The target is a DUF6894 domain-containing protein from the Rhizobium/Agrobacterium group.

Target sequence: MTRYFFHISQSGQTVLDHEGDEFASLDDARTNAVKAVRELVAAKIKSGLIILNEHMEVRDEADALRLIISFHEVIEGQLKR

Starting nanobody, numbered sequentially along the chain: DVQLVESGGGVVQPGGSLRLSCVASGYSISIFRIGWYRQAPGKEREKVAHIGFSGTEYYADSAKGRFTISRDESKNTVYLQMNSLRPEDTAAYYCRANDLLTGKIYWGQGTLVTVSS

A model of the two together, with the target as the first chain:
Amino acid sequence: MTRYFFHISQSGQTVLDHEGDEFASLDDARTNAVKAVRELVAAKIKSGLIILNEHMEVRDEADALRLIISFHEVIEGQLKR
Amino acid sequence: DVQLVESGGGVVQPGGSLRLSCVASGYSISIFRIGWYRQAPGKEREKVAHIGFSGTEYYADSAKGRFTISRDESKNTVYLQMNSLRPEDTAAYYCRANDLLTGKIYWGQGTLVTVSS
Repeated sequence: MTRYFFHISQSGQTVLDHEGDEFASLDDARTNAVKAVRELVAAKIKSGLIILNEHMEVRDEADALRLIISFHEVIEGQLKR
Repeated sequence: DVQLVESGGGVVQPGGSLRLSCVASGYSISIFRIGWYRQAPGKEREKVAHIGFSGTEYYADSAKGRFTISRDESKNTVYLQMNSLRPEDTAAYYCRANDLLTGKIYWGQGTLVTVSS
């Protein structure tokens, strides 16, 4: 089990995840991060908020950046032209 | 604004069961890391369990195998099913939510659990 932290960068500021959650693998943490971003985007849409250039940074206990999940790219992945 | 209201505490005998509820208002619980802390008399508040917004569950060692956290998004409620209760589980139990989008932390008022003969 490895602890990962899910920080959110929005409007030039970062909201830090001080607690994190433990996962068996980075792939499990990635699945969690994508699901988390979907939930956050849905909440912002329901509140009438604009999705800007927000992203989620997934870091380990050494503060090494392991993943970046763009809110915009998650939305685009759900859209067809 | 988020409010958390706990219920389900009470007095039970050793080996008994209780189900705690935490009802959230204001926002959907789907955007929170939300769970339960407890504080026994003369002790520091400690985490018991939490559920992440993707459904990932965490249990403290003292709770593993006996307690189950769950959520019902349609009722905006998080539950703690406590089985095989022991006198050392006697504490005030608090619901805590961490809003990962804003960094804000919310606490409920607490519900008392007493395990005694």

All structures and effects below come from computational prediction, and real binding may differ.

## Variant 1: L101H

The binder's CDR3 mutation L101H was predicted to be neutral. Leucine had rested against the target's I8 and K44. Histidine kept those contacts, reached L40 and formed a hydrogen bond with the target's E54. The additions brought no clear advantage, and the starting design remained the current lead.

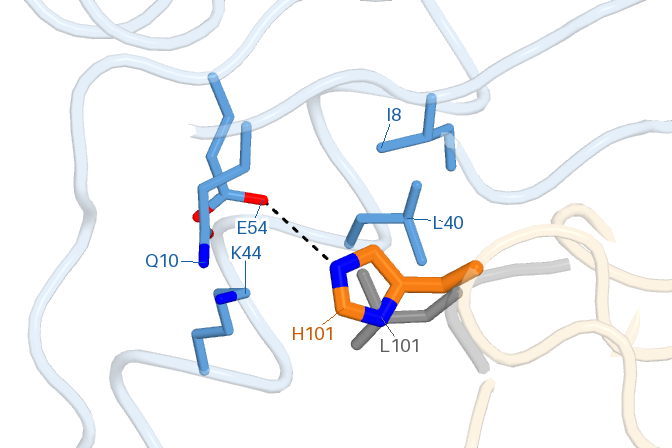
L101H beside target residues I8, L40, K44 and E54, with the old side chain gray, the new one orange and the target blue. In every panel, a dashed line is a polar contact in that particular model; the discussion ignores those that don't recur across predictions.

## Variant 2: L101V

With L101V, predicted affinity was essentially unchanged. The shorter valine lay against the target's L40 in place of I8 and K44, suggesting that this position tolerated different ways of packing. The starting leucine stayed.

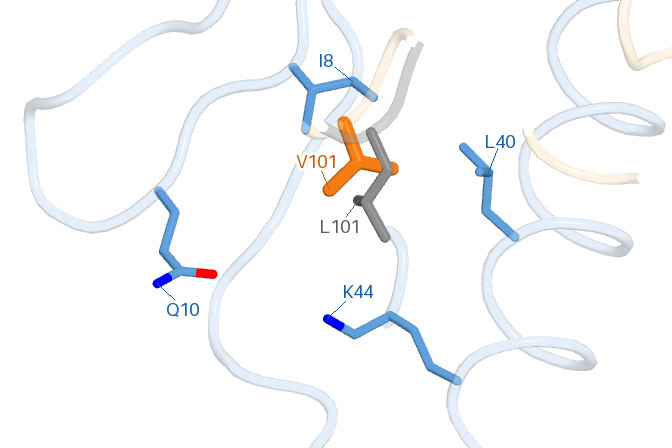
L101V with target residues I8, L40 and K44.

## Variant 3: I31L/N98Y

I31L/N98Y came out ahead in the prediction and became the current lead. In CDR1, leucine preserved isoleucine's packing against E39 and L40 on the target's helix and extended it to A43. In CDR3, asparagine had only grazed the target's E19, whereas tyrosine packed against it and hydrogen-bonded to the backbone of L16 and H18. A long aromatic side chain with a polar tip plausibly suited this loop.

The binder's Y58 also gained contacts with the target's D21 and E22. Because the mutations arrived together, their separate contributions were unknown.

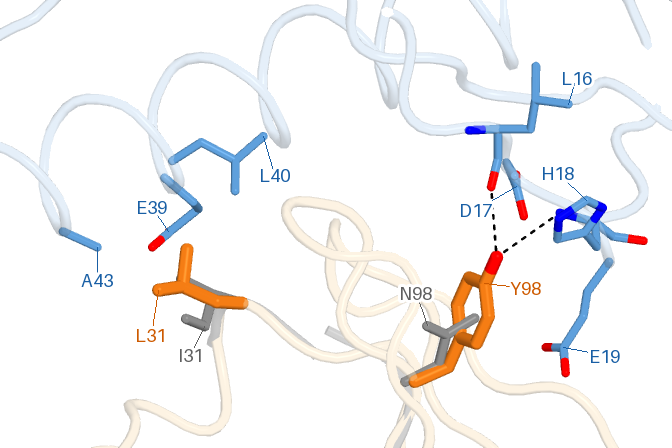
I31L/N98Y with target residues L16, H18, E19, E39, L40 and A43.

## Variant 4: R33D/H50Y

R33D/H50Y was computed to be strongly unfavorable. In the current lead, R33 of CDR1 formed salt bridges with the target's D17, E19 and D21, while H50 of CDR2 hydrogen-bonded to D21. The variant had no reliable modelled pose. Aspartate would probably be repelled by this acidic cluster, although the bulkier tyrosine may also have interfered.

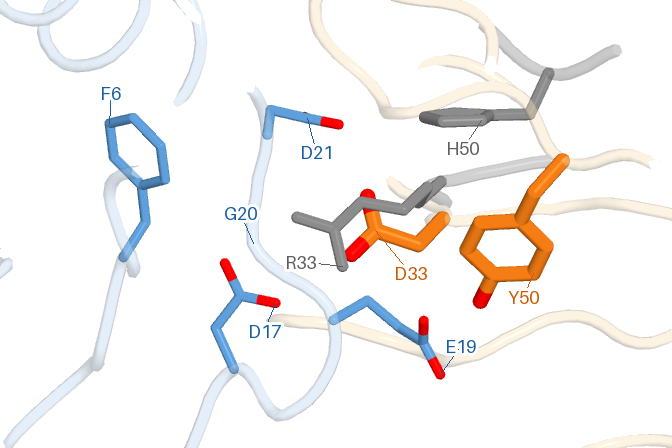
R33D/H50Y with target residues D17, E19 and D21.

## Variant 5: F53Y/S54F

Predicted affinity fell sharply with F53Y/S54F in CDR2. Tyrosine touched the target's A36 just as phenylalanine had. At binder position 54, the new ring packed against the target's F6, F23, N32 and A36, but serine's hydrogen bonds to N32 and K35 disappeared. The binder's R33 and Y58 also lost packing against D21. The added hydrophobic contact apparently did not make up for the disturbed polar fit.

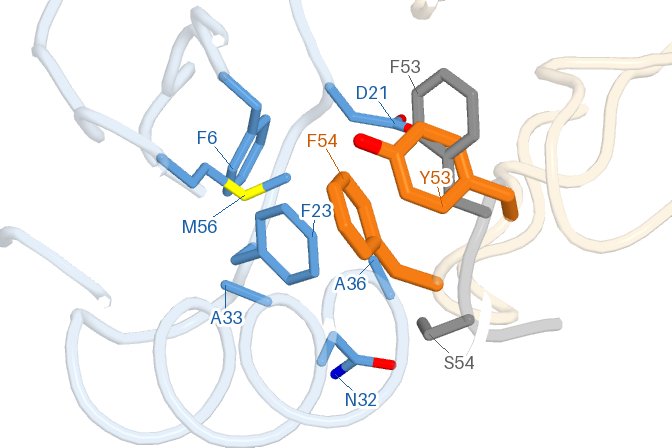
F53Y/S54F with target residues F6, F23, N32 and A36.

## Variant 6: R33H/Y58T

R33H/Y58T came out far behind in the prediction. Histidine, shorter than arginine and mostly uncharged, hydrogen-bonded to the target's D17 but formed no salt bridges. Threonine gave up tyrosine's packing on the target's D21 and E22 and its bond to the E22 backbone, merely brushing R3. Either loss could have contributed.

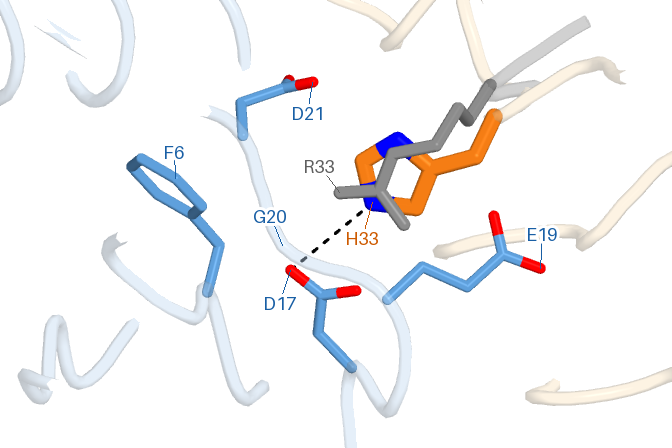
R33H with target residues D17, E19 and D21.

## Variant 7: F53Y/Y58W

F53Y/Y58W was predicted to be deleterious. The contact between binder position 53 and the target's A36 again persisted. Tryptophan at 58, however, hardly reached the target's E22 and lost both the backbone hydrogen bond and the packing against D21. A larger ring without a hydroxyl may have fitted this strand poorly, though a cost from F53Y could not be excluded.

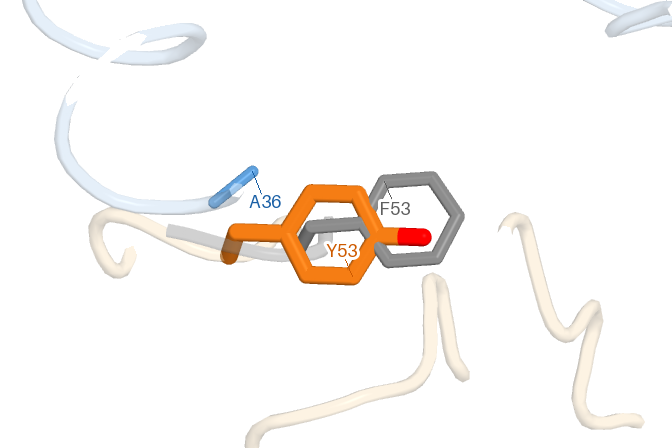
F53Y with target residue A36.

## Variant 8: L101F/T102R

Predicted affinity decreased with L101F/T102R. In the current lead, L101 lay against the target's L40, and phenylalanine added contact with K44. Arginine, like the threonine it replaced, only skimmed the target's V15. These contacts did not explain the decline.

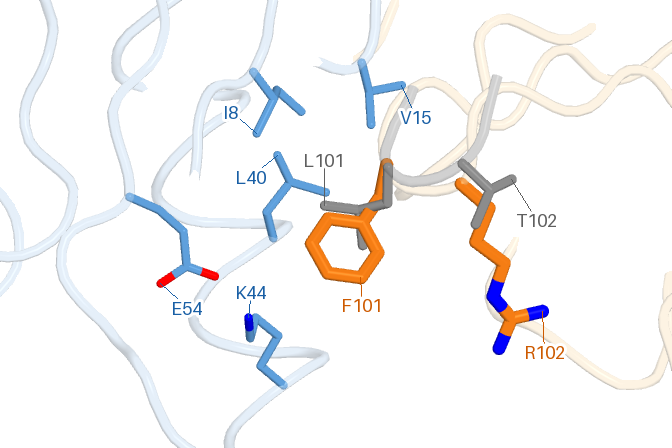
L101F/T102R with target residues V15, L40 and K44.

## Variant 9: R33K

The single mutation R33K was predicted to be strongly deleterious. Lysine kept the salt bridges to the target's D17 and E19 but lost the one to D21. The binder shifted, and its Y58 and Y98 lost their bonds to the backbone of the target's E22 and H18, respectively. Positive charge alone was therefore insufficient in the model. Arginine's broad guanidinium group probably spanned the acidic cluster in a way that lysine's compact amine could not.

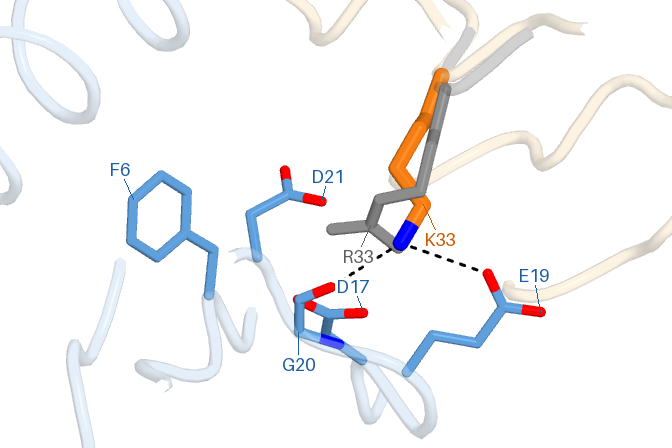
R33K with target residues D17, E19, G20 and D21.

## Variant 10: Y58W/L100W

Y58W/L100W was computed to be unfavorable. In CDR3, L100 had packed against the target's I8 and D17, while tryptophan covered a hydrophobic patch of I8, A36, L40 and M56. Meanwhile, the binder's W58 again failed to reproduce tyrosine's contacts with D21 and E22. Both variants carrying Y58W fell behind, which cast suspicion on it and left the effect of L100W unresolved.

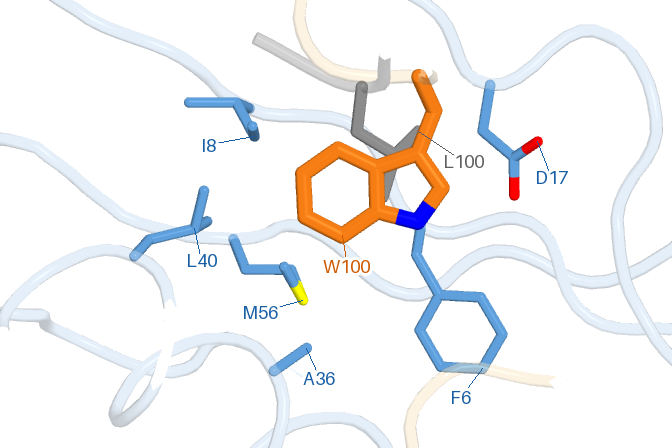
L100W with target residues I8, D17, A36, L40 and M56.

## Variant 11: T56G/Y98P

A large drop in predicted affinity accompanied T56G/Y98P. The binder's T56 had been only marginally in contact with the target's N32, and glycine made no lasting contact. Proline lost tyrosine's bonds to the backbone of the target's L16 and H18 and its packing on E19. The binder's Y58 also disengaged from D21 and E22. Both mutations could additionally have altered loop shape, glycine by loosening the backbone and proline by constraining it.

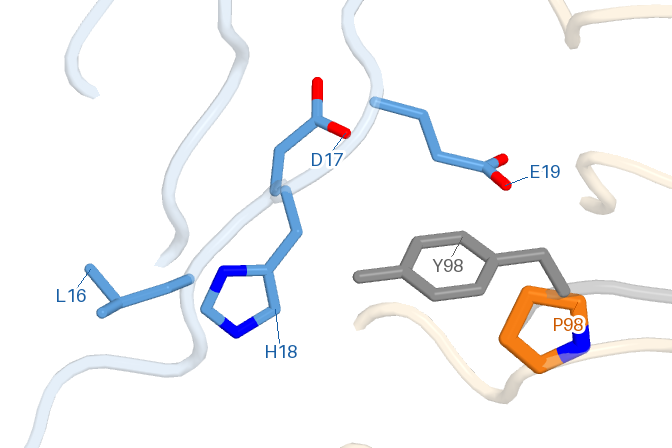
Y98P with target residues L16, H18 and E19.

## Variant 12: Y98N/K104R

Y98N/K104R came out behind in the prediction. Neither lysine nor arginine at binder position 104 made steady contact with the target. Restoring asparagine at 98 removed the hydrogen bonds to the target's L16 and H18, and the binder's Y58 lost the contacts gained in variant 3. Since L31 was still present, this suggested that Y98 had contributed to that earlier improvement, perhaps partly by helping to seat Y58.

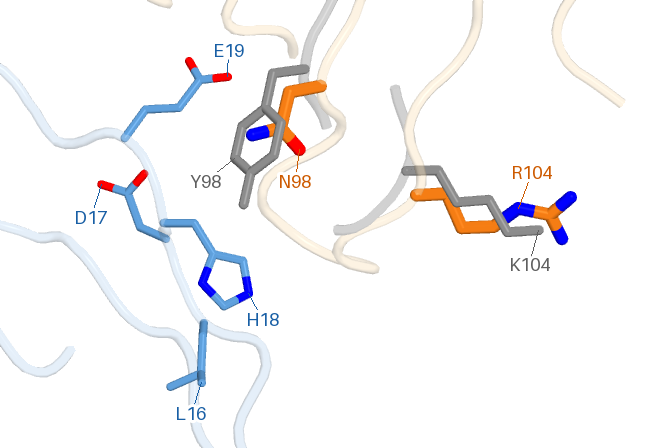
Y98N/K104R with target residues L16, H18 and E19.

## Variant 13: R33E

On its own, R33E was computed to be highly unfavorable. Glutamate replaced the positive partner of the target's D17, E19 and D21 with another negative charge, and the model could no longer place the binder with confidence. Electrostatic repulsion was a likely cause, consistent with variant 4.

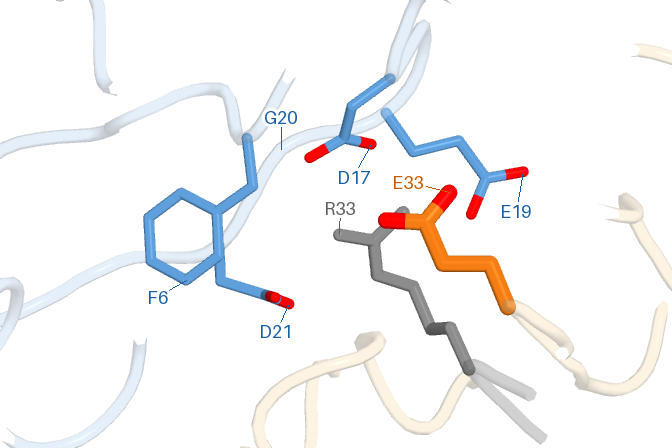
R33E with target residues D17, E19 and D21.

## Variant 14: F53H

Predicted affinity increased with F53H, which joined I31L/N98Y in the current lead. Phenylalanine had packed only against the target's A36. Histidine also lay against K35, and its backbone hydrogen-bonded to N32. The smaller, more polar ring may have let CDR2 settle better against this partly polar helix.

Nearby, the binder's R33 gained a bond to the backbone of the target's G20, H50 packed on D21 and S54 on T31. R33 and Y58 lost packing on D21, and Y58 its bond to E22, so those contacts appeared dispensable here.

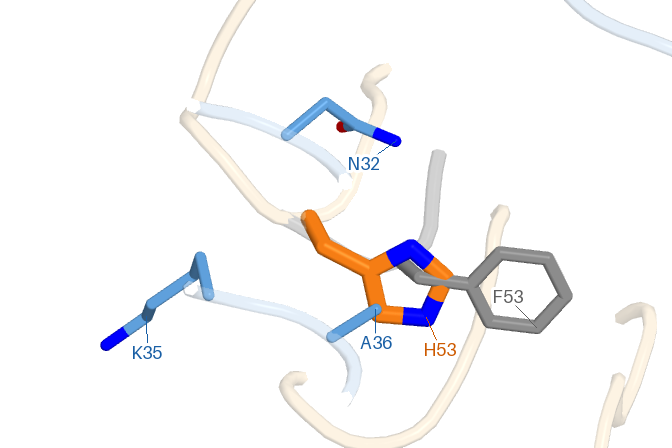
F53H with target residues N32, K35 and A36.

## Variant 15: R33Y/Y98L

R33Y/Y98L fell far behind the current lead in the prediction, and its binding arrangement was uncertain. Tyrosine at 33 lacked the charge to pair with the target's D17, E19 and D21. Leucine at 98 had no polar group to offer the backbone of L16 and H18. Both mutations thus removed partners of the same target loop, and their costs could not be separated.

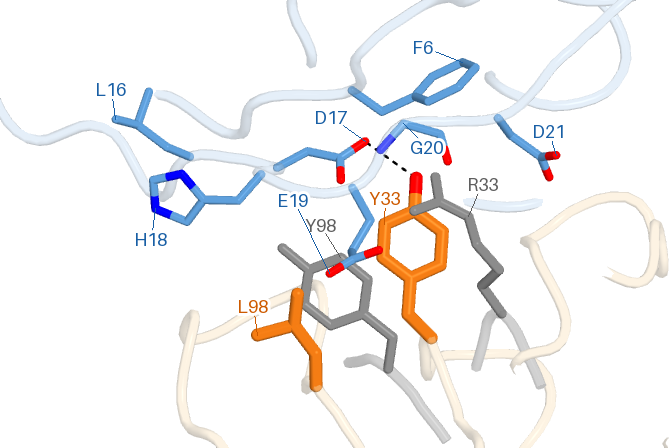
R33Y/Y98L with target residues L16, D17, H18, E19 and D21.

## Variant 16: R96Q/L101I

R96Q/L101I was predicted to be severely deleterious, leaving no dependable pose. R96 in CDR3 had formed a salt bridge with the target's E19, which neutral glutamine could not replace. L101 had packed against the target's I8 and L40. Given the earlier tolerance of histidine and valine at 101, loss of the arginine was the likelier cause.

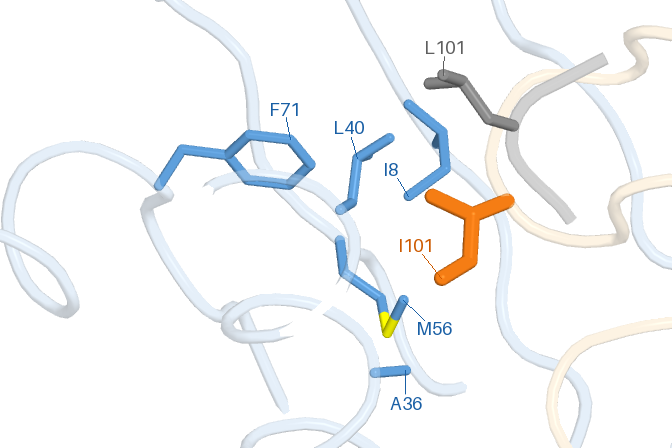
L101I with target residues I8 and L40.

## Variant 17: S54L/R96Y

Predicted affinity decreased steeply with S54L/R96Y, and no convincing complex emerged. The binder's S54 had nestled against the target's T31 and N32, bonding to N32 through both side chain and backbone. Leucine added bulk and removed the hydroxyl, while tyrosine at 96 removed the charge paired with the target's E19. The result echoed variants 5 and 16 without isolating either position.

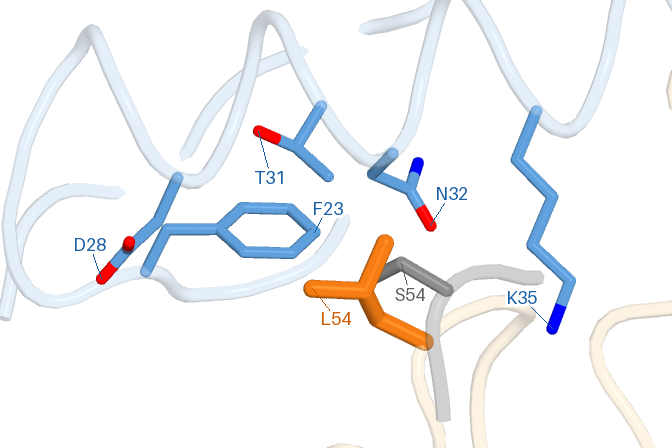
S54L with target residues T31, N32 and K35.

## Variant 18: G52N/L101E

G52N/L101E was predicted to be strongly beneficial and was carried forward. In CDR2, glycine had scarcely touched the target's D21 and N32, whereas asparagine packed against N32. Glutamate at 101 gave up leucine's contact with the target's I8, kept L40 and formed a salt bridge with K44, despite lying near the like-charged E54. Its methylene groups and charged tip plausibly suited a site with leucine beside lysine.

The binder's R33 and Y58 regained packing on D21, and Y58 its bond to E22, while R33 lost its bond to G20 and T56 its contact with F23. Neither mutation was tested alone, so the gain belonged to the pair.

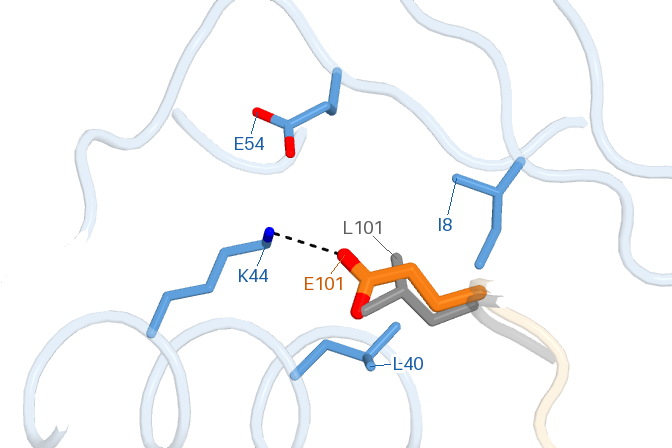
L101E with target residues I8, L40, K44 and E54.

## What the predictions favored

The best design combined I31L/G52N/F53H/N98Y/L101E. It had a confidently modelled interface and came out far ahead of the start in the prediction.

Final sequence: DVQLVESGGGVVQPGGSLRLSCVASGYSISLFRIGWYRQAPGKEREKVAHINHSGTEYYADSAKGRFTISRDESKNTVYLQMNSLRPEDTAAYYCRAYDLETGKIYWGQGTLVTVSS

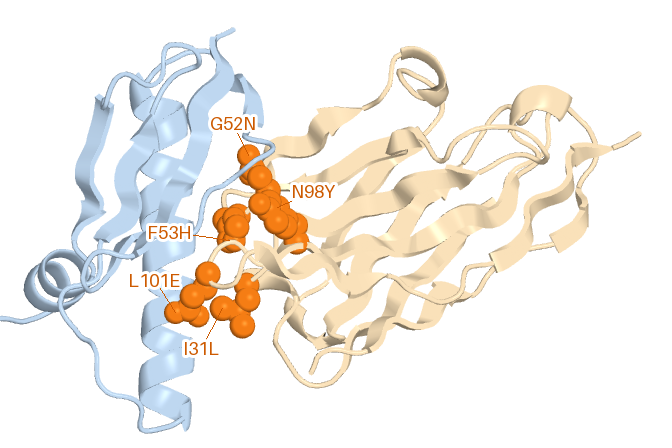
The final complex, with the target pale blue, the binder pale orange and side chains differing from the start as orange spheres.

At the target's acidic D17, E19 and D21, the predictions favored arginine at binder position 33, supported by R96 and H50. Tyrosines suited the nearby exposed backbone, Y98 at L16 and H18 and, less decisively, Y58 at E22.

Along the target's helix, they favored compact polar residues near N32: histidine at 53, serine at 54 and possibly asparagine at 52. Farther along, the best design placed the binder's hydrophobic L31 against L40 and A43, and its acidic E101 against K44.

The predictions argued most clearly against replacing R33, even with lysine. Paired mutations also cautioned against neutralizing R96, replacing Y58 or Y98, and putting bulky hydrophobic residues at 54.